The target is a polymerase nucleotidyl transferase domain-containing protein from the Microgenomates group, possibly a single domain of it. Its site spans helices, strands and loops, mixing hydrophobic side chains with acidic ones.

Target sequence: MDKTKIKKNLKIYVDRLKKTVDPEKIILFGSFASNKATKWSDIDILVVSDFKNIPEKKRDYILYDLSSGLIKNNDYQPYAITPEEYSGAKSWTIISEIKKDGVVLYSKN

The binder starts as this 115-residue nanobody: QLQLVESGGGLVQAGGSMRLSCAASRNIRRDDVGWHRQAPGKQRELVAKINPVSTNYADSVKGRFTISRDNTKNTVYLQMNSLKVEDTAVYYCAAYGLSGEDPYWGQGTQVTVSS

Backbone model:
């Protein structure tokens, strides 16, 4: 697994996300954030955005489509969430775990 | 709309093993998926939970129960080993949205552990 190439591609992906969905936060989580990733591990990314003019059922597809050309062995798994859902998430949810252990790739402030 | 169907329950002697399955009508990799149980006269309790970050277990089942997921089959499993009479309950599968919104529940499967 080439961590340098994955890091370069993640920077490109973050830039595409910023241009397309104007996110509040982008957070890496799962095995890549905990340094337990293998050759087949997905790259789990939480994207916090209002997704203005993008219907809920299309959001994950649009985020995935932005990974085009960046996928080698490890597929991207984006998770769309709004700022209200992110801030209001209950303490026992995956969002609370991501807030605790995730790696922030971008934050608008 | 999400539908969840539990299977694999039945009668088993104490010390035995059983595997429960929760089949989903769509991919549930992104969901918090939990097994809950309700014994007669008791409140429903979370037994095990799985999501992309972690697994979590109730203290009463740690070391005996294992939750796992097969995303190619949209199925979450509960492997139950070293079963005790107090594990007797109806076992329910639940899937929660990312922020913990109202869950989808299965109809449940009965597990009866005889001494």
């Amino acid at each position: 697994m080439d961590k340098t190439k994955i890091k370069k591609n993640l920077k490109i992906y973050v830039d595409r996300l910023k241009k397309t969905v104007d996110p509040e936060k982008i957070i890496l989580f799962g095995s890549f954030a905990s340094n337990k990733a293998t050759k087949w591990s997905d790259i789990d990314i939480l994207v916090v955005s209002d997704f203005k003019n993008i219907p809920e059922k299309k959001r994950d597809y649009i985020l995935y489509d932005l990974s085009s050309g960046l996928i080698k062995n490890n597929d991207y798994q984006p998770y769309a969430i709004t700022p209200e859902e992110y801030s209001g998430a209950k303490s026992w949810t995956i969002i609370s775990e991501i807030k605790k252990d995730g790696v922030v790739l971008y934050s608008k402030n | 709309q999400l539908q969840l169907v539990e299977s694999g329950g039945g009668l088993v002697q104490a010390g035995g093993s059983m595997r429960l399955s929760c089949a989903a009508s769509r991919n549930i990799r992104r969901d918090d998926v939990g097994w809950h149980r309700q014994a007669p006269g008791k409140q429903r309790e979370l037994v095990a939970k799985i999501n992309p970050v972690s697994t979590n277990y109730a203290d009463s089942v740690k070391g005996r129960f294992t939750i796992s997921r097969d995303n190619t089959k949209n199925t979450v499993y509960l492997q139950m080993n070293s079963l005790k009479v107090e594990d007797t309950a109806v076992y329910y599968c639940a899937a929660y949205g990312l922020s913990g919104e109202d869950p989808y529940w299965g109809q449940g499967t009965q597990v009866t552990v005889s001494s």

Numbering is sequential along each chain and follows no antibody scheme. Every structure and binding verdict here is computed, not measured.

The binder's CDR1 loop offers arginines to target D42, D44 and D60. CDR2 gathers around target I94 and E97, while CDR3 lies against target Y79, W92 and I95. A mutation carries forward only when its candidate becomes the best design so far.

The first candidate pairs P52L with Y96G. Binder P52 rests on target I94, and binder Y96 on target W92. This variant is predicted to bind worse than the start. It has no reliable pose, but glycine cannot replace an aromatic ring against tryptophan, so that loss may contribute.

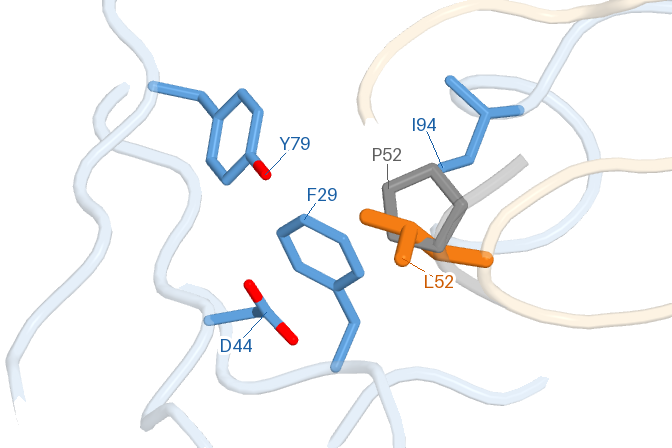
P52L with target F29, D44, Y79 and I94; close-ups show the old side chain in gray, the new in orange and the target in blue. These views use one predicted model apiece and draw its polar contacts as dashes; a bond that most other predictions lack is treated as absent in the text.

Next come N51Y and V53M. Binder N51 touches target I94 and hydrogen-bonds to E97, while binder V53 contacts both and target F29. Once these are introduced, the predicted interaction weakens. The placement is uncertain, though either larger side chain might crowd CDR2.

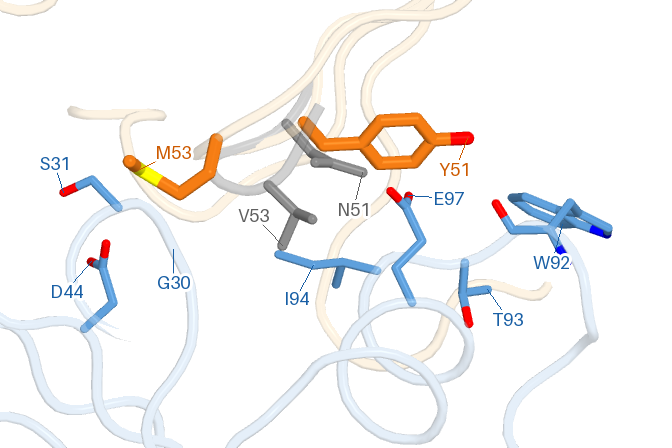
N51Y and V53M laid onto the earlier design's pose, with target W92, I94 and E97.

L98M changes a CDR3 leucine that sits against target Y79, I94 and I95. The computed binding call is about the same, so leucine stays. Methionine keeps those partners, suggesting that a flexible hydrophobic chain can do the same job, although binder R29 loses its salt bridge to target D42.

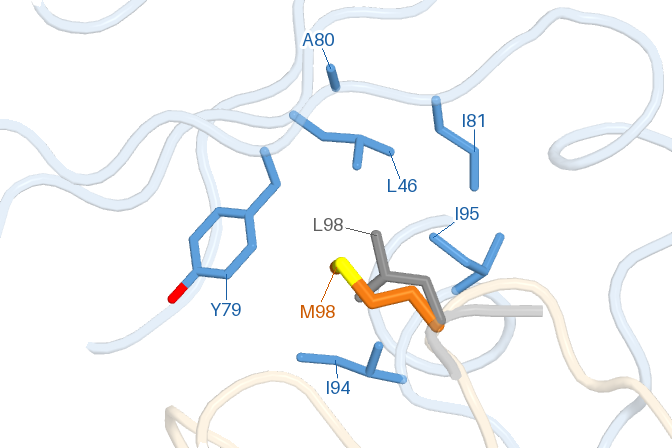
L98M with target L46, Y79, I94 and I95.

D32N neutralizes a binder aspartate that hydrogen-bonds to the target's I94 backbone and lies near its acidic E97. Predicted binding deteriorates, and no dependable pose emerges. Easing charge repulsion sounds helpful, but a carboxylate may be the better acceptor for a backbone NH.

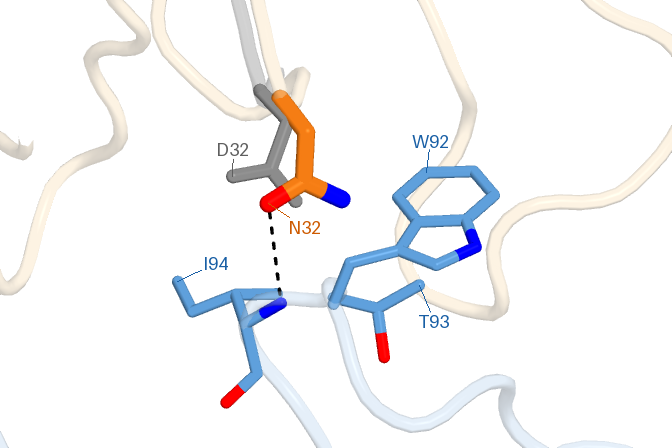
D32N with target W92, T93 and I94.

S54Y replaces a serine hydrogen-bonded to target E97, and L98I reshapes the leucine on target Y79, I94 and I95. This candidate is expected to bind worse. Without a trustworthy structure, a lost hydrogen bond cannot be told apart from awkward branching.

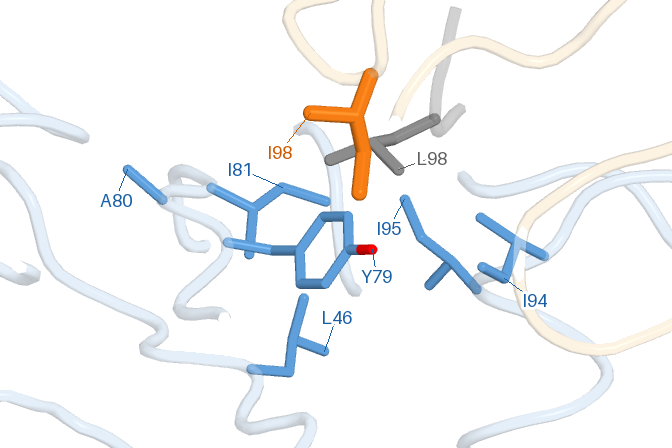
L98I with target Y79, I81, I94 and I95.

L98Y, alone, alters that same leucine contact. With tyrosine in place, the modelled interaction weakens. Its contacts are unresolved, but a rigid ring with a polar tip may fit these hydrophobic surroundings poorly.

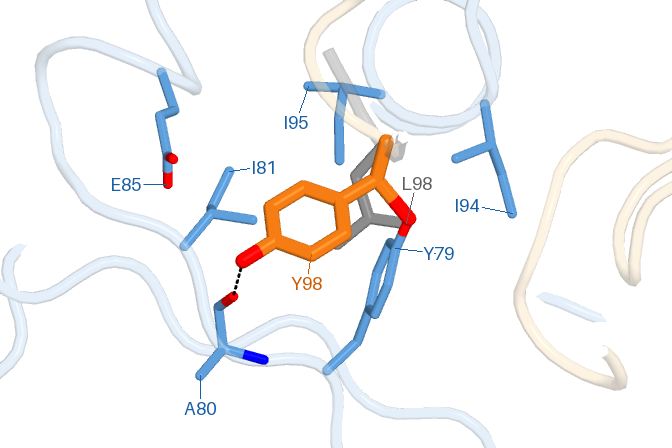
L98Y with target Y79, E85, I94 and I95.

K49E reverses the charge of a lysine that hydrogen-bonds to the target's W92 backbone, while L98F replaces the leucine beside target I95. The prediction is weaker binding, with no settled pose. Glutamate cannot donate that bond and brings negative charge toward an acidic site, a plausible cost that this pair does not isolate.

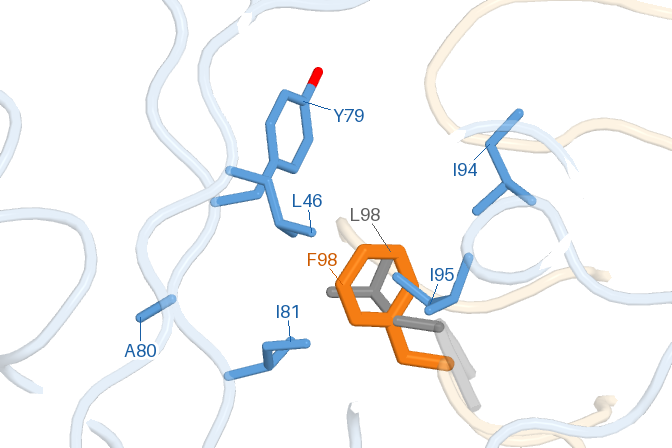
L98F with target L46, Y79, I94 and I95.

N51D changes the asparagine bonded to target E97. Alongside it, S99K changes a serine that touches target E85 and A89 and pairs backbone to backbone with target K90. Computed binding deteriorates. The geometry is unclear, but aspartate could repel target E97, and lysine could be too long for the serine's space.

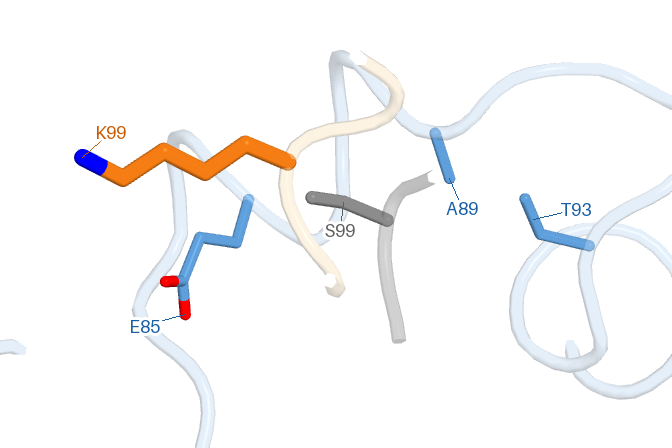
S99K with target E85, A89 and T93.

R30V and K49F replace two basic residues. Binder R30 forms a salt bridge with target D60, leans on Y79 and bonds to the P78 backbone; binder K49 bonds to the target's W92 backbone. The variant is predicted to bind worse. No clear pose results, but neither new side chain can supply those polar bonds, which probably matters.

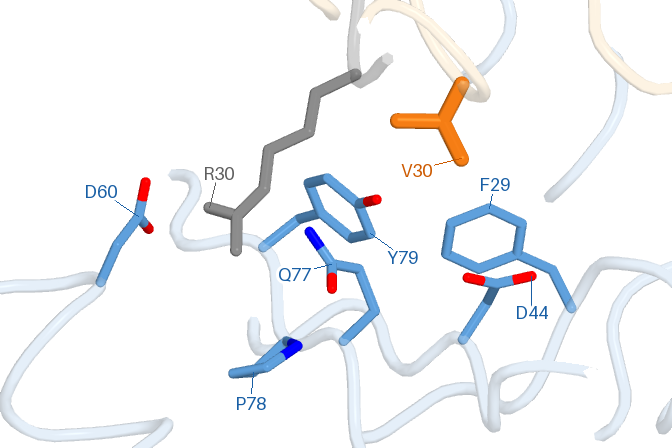
R30V with target D60, P78 and Y79.

R29P and R30S exchange both CDR1 arginines. Binder R29 forms salt bridges with target D42 and D44 and a hydrogen bond with Y79, while its neighbor pairs with target D60. With both introduced, the predicted interaction weakens. The binder cannot be placed reliably, and lost charge complementarity is a likely cause.

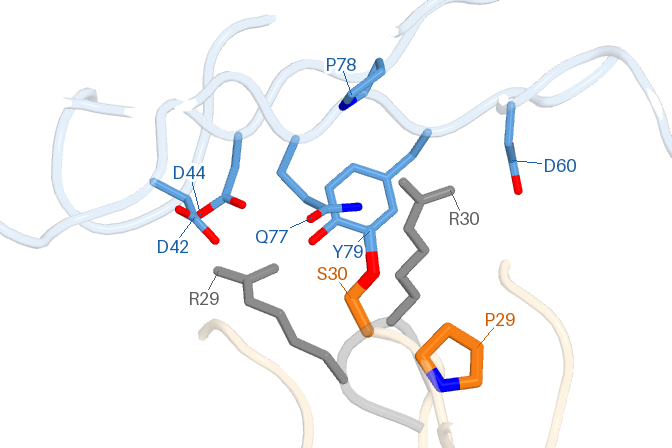
R29P and R30S with target D42, D44, D60 and Y79.

D32L makes the aspartate at the target's I94 backbone hydrophobic. The computed call is weaker than the best design so far. The pose is doubtful, but leucine's inability to hydrogen-bond through its side chain may explain the drop.

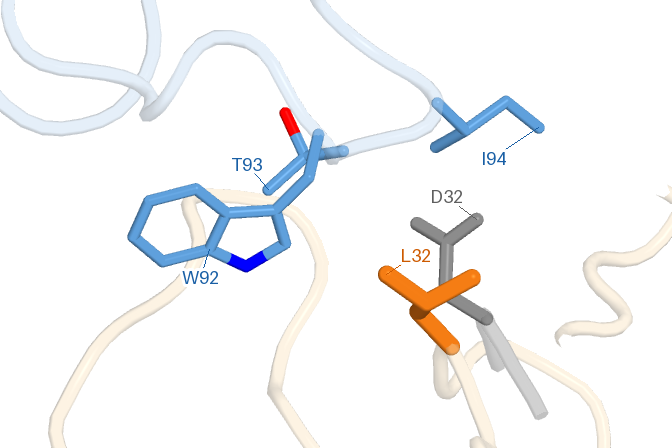
D32L with target W92, T93 and I94.

V53L adds a carbon to the valine touching target F29, I94 and E97. Predicted binding improves, making this the best design so far. Leucine keeps the same partners and may fill the space among them more fully. Elsewhere, binder R29 moves its hydrogen bond from target Y79 to Q77, and binder D32 no longer sits close to target E97.

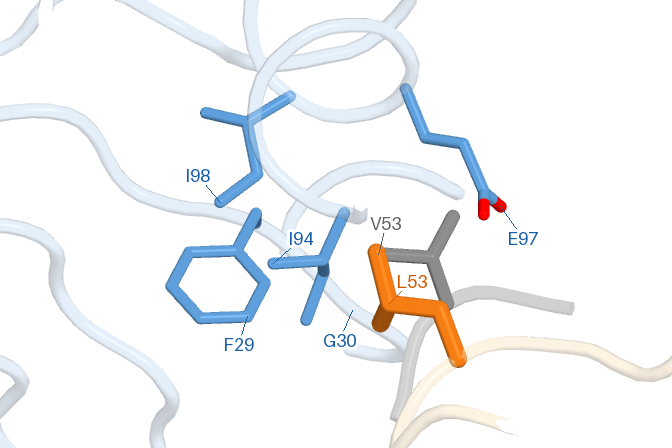
V53L with target F29, I94, E97 and I98.

Building on V53L, R30K shortens the side chain paired with target D60, and N51V replaces the asparagine contacting target I94 and E97. This variant is expected to bind far worse, and it lacks a credible pose. Lysine keeps the charge, so arginine's shape, asparagine's hydrogen bond or both may be what is missing.

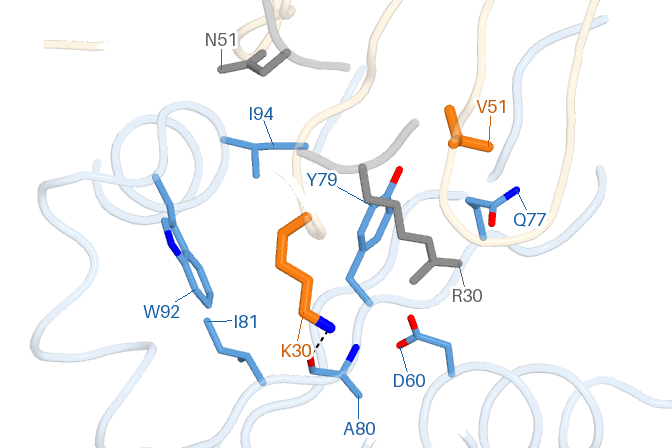
R30K and N51V with target D60, Y79 and I94.

D32W enlarges the aspartate, which now nestles against target W92 and T93 while bonding to the I94 backbone. Once it is introduced, the modelled interaction weakens sharply. The new contacts are unknown, but tryptophan probably both forfeits the bond and crowds the target loop.

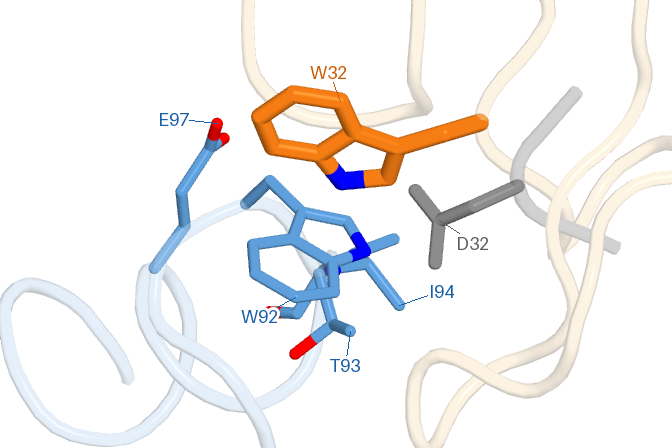
D32W with target W92, T93, I94 and E97.

D32T changes that same backbone-binding aspartate, and G100E changes a glycine that only grazes target K90 and T93. The prediction is far weaker binding, with no firm placement. Threonine may not reproduce the carboxylate's bond, although the added glutamate could also be responsible.

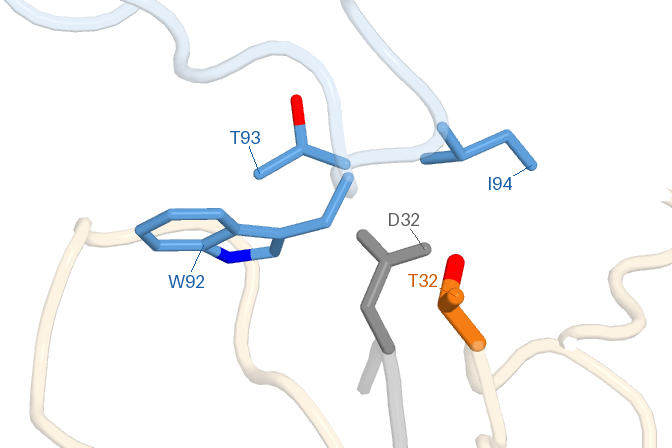
D32T with target W92, T93 and I94.

D32I and S99L put hydrophobic side chains in place of the aspartate by target I94 and the serine by target E85, A89 and K90. Computed binding deteriorates greatly. No convincing structure separates their effects, but the result fits the cost of other aspartate replacements here.

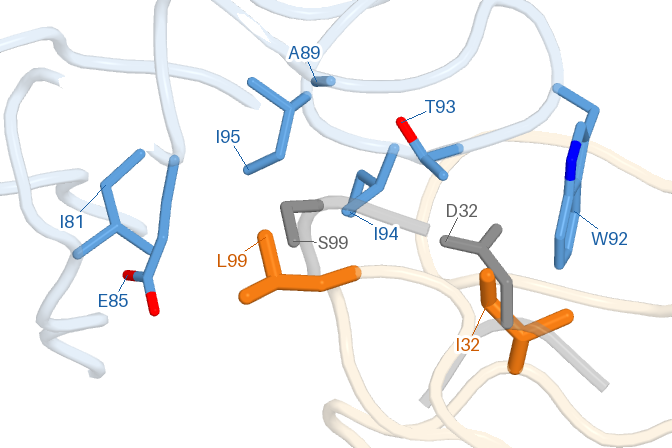
D32I and S99L with target E85, A89, W92 and I94.

P52M replaces the proline on target I94, and L98F the leucine now touching target Y79, I81 and I95. The pair is predicted to bind about the same and is not kept. Methionine adds target Y79, phenylalanine adds target L46 and I94, and binder R29 switches from target Q77 to Y79. However, binder S99 loses its contact with target A89 and its backbone bond to K90, which may cancel the extra packing.

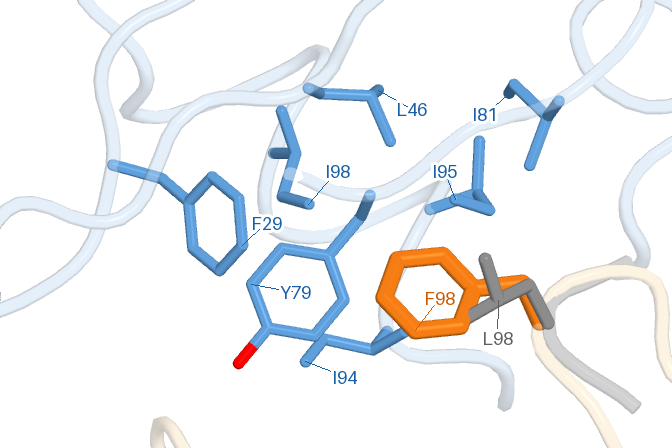
L98F with target L46, Y79, I81, I94 and I95.

P52I changes the same proline on target I94, while P103S changes a CDR3 proline with no consistent target contact. Once both are introduced, the predicted interaction strengthens greatly, and they join V53L in the best design so far. Isoleucine touches target F29 as well as I94. Binder R29 gains a salt bridge to target D44 and trades Q77 for Y79, and binder L98 gains a backbone hydrogen bond to target T93. Fuller hydrophobic packing is a plausible reason, though P103S could help indirectly through loop shape.

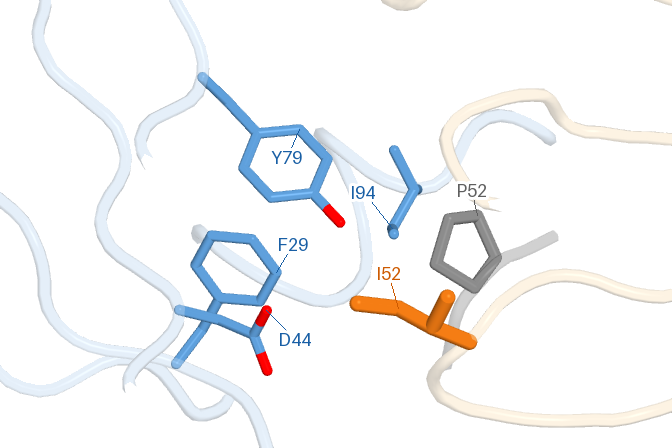
P52I with target F29, D44, Y79 and I94.

On that background, D31Y changes a CDR1 residue with no lasting target contact, and L98M changes the leucine that touches target Y79, I81 and I95 and bonds to T93. Predicted binding improves, and both mutations are kept. Methionine retains the backbone bond and exchanges target I81 for L46 and I94. Binder I52 now reaches target Y79, and binder R30 bonds to the target's A80 backbone instead of Q77 and the P78 backbone. Binder Y31 still makes no stable contact, so contacts do not explain any part it plays. Because L98M alone was neutral earlier, the gain may reflect its new surroundings, the removal of a negative charge facing an acidic target, or both.

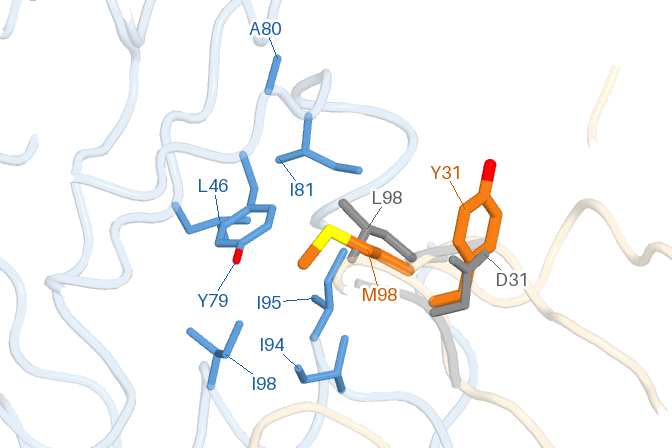
D31Y and L98M with target L46, Y79, I94 and I95.

The best design overall carries D31Y, P52I, V53L, L98M and P103S. It is predicted to bind far better than the start, and its interface is modelled with confidence.

Final sequence: QLQLVESGGGLVQAGGSMRLSCAASRNIRRYDVGWHRQAPGKQRELVAKINILSTNYADSVKGRFTISRDNTKNTVYLQMNSLKVEDTAVYYCAAYGMSGEDSYWGQGTQVTVSS

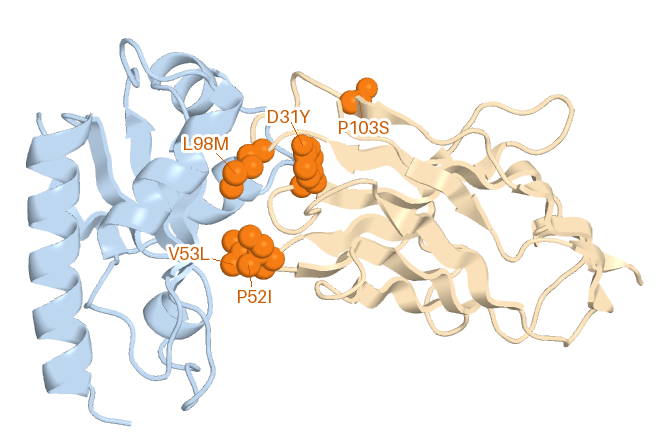
The final complex, with the target in pale blue, the binder in pale orange and side chains that differ from the start as orange spheres.

For this target, the predictions favor a hydrophobic center held by specific polar contacts. Medium-sized nonpolar side chains at binder positions 52, 53 and 98, here isoleucine, leucine and methionine, cover target F29, L46, Y79, I94 and I95. Of these, only leucine at 53 shows a gain on its own. Around them, the predictions favor keeping binder R29 and R30 for target D42, D44 and D60, binder N51 and S54 for target E97, binder K49 and Y96 for target W92, and the small binder S99 beside target A89 and K90. Those preferences rest on contacts and paired mutations, so they are less certain individually.

The clearest preference is for aspartate at binder position 32, bonded to the target's I94 backbone despite the acid nearby. The predictions argue against replacing it, putting tyrosine at binder position 98, stripping the CDR1 arginines, or adding bulk at the expense of existing hydrogen bonds.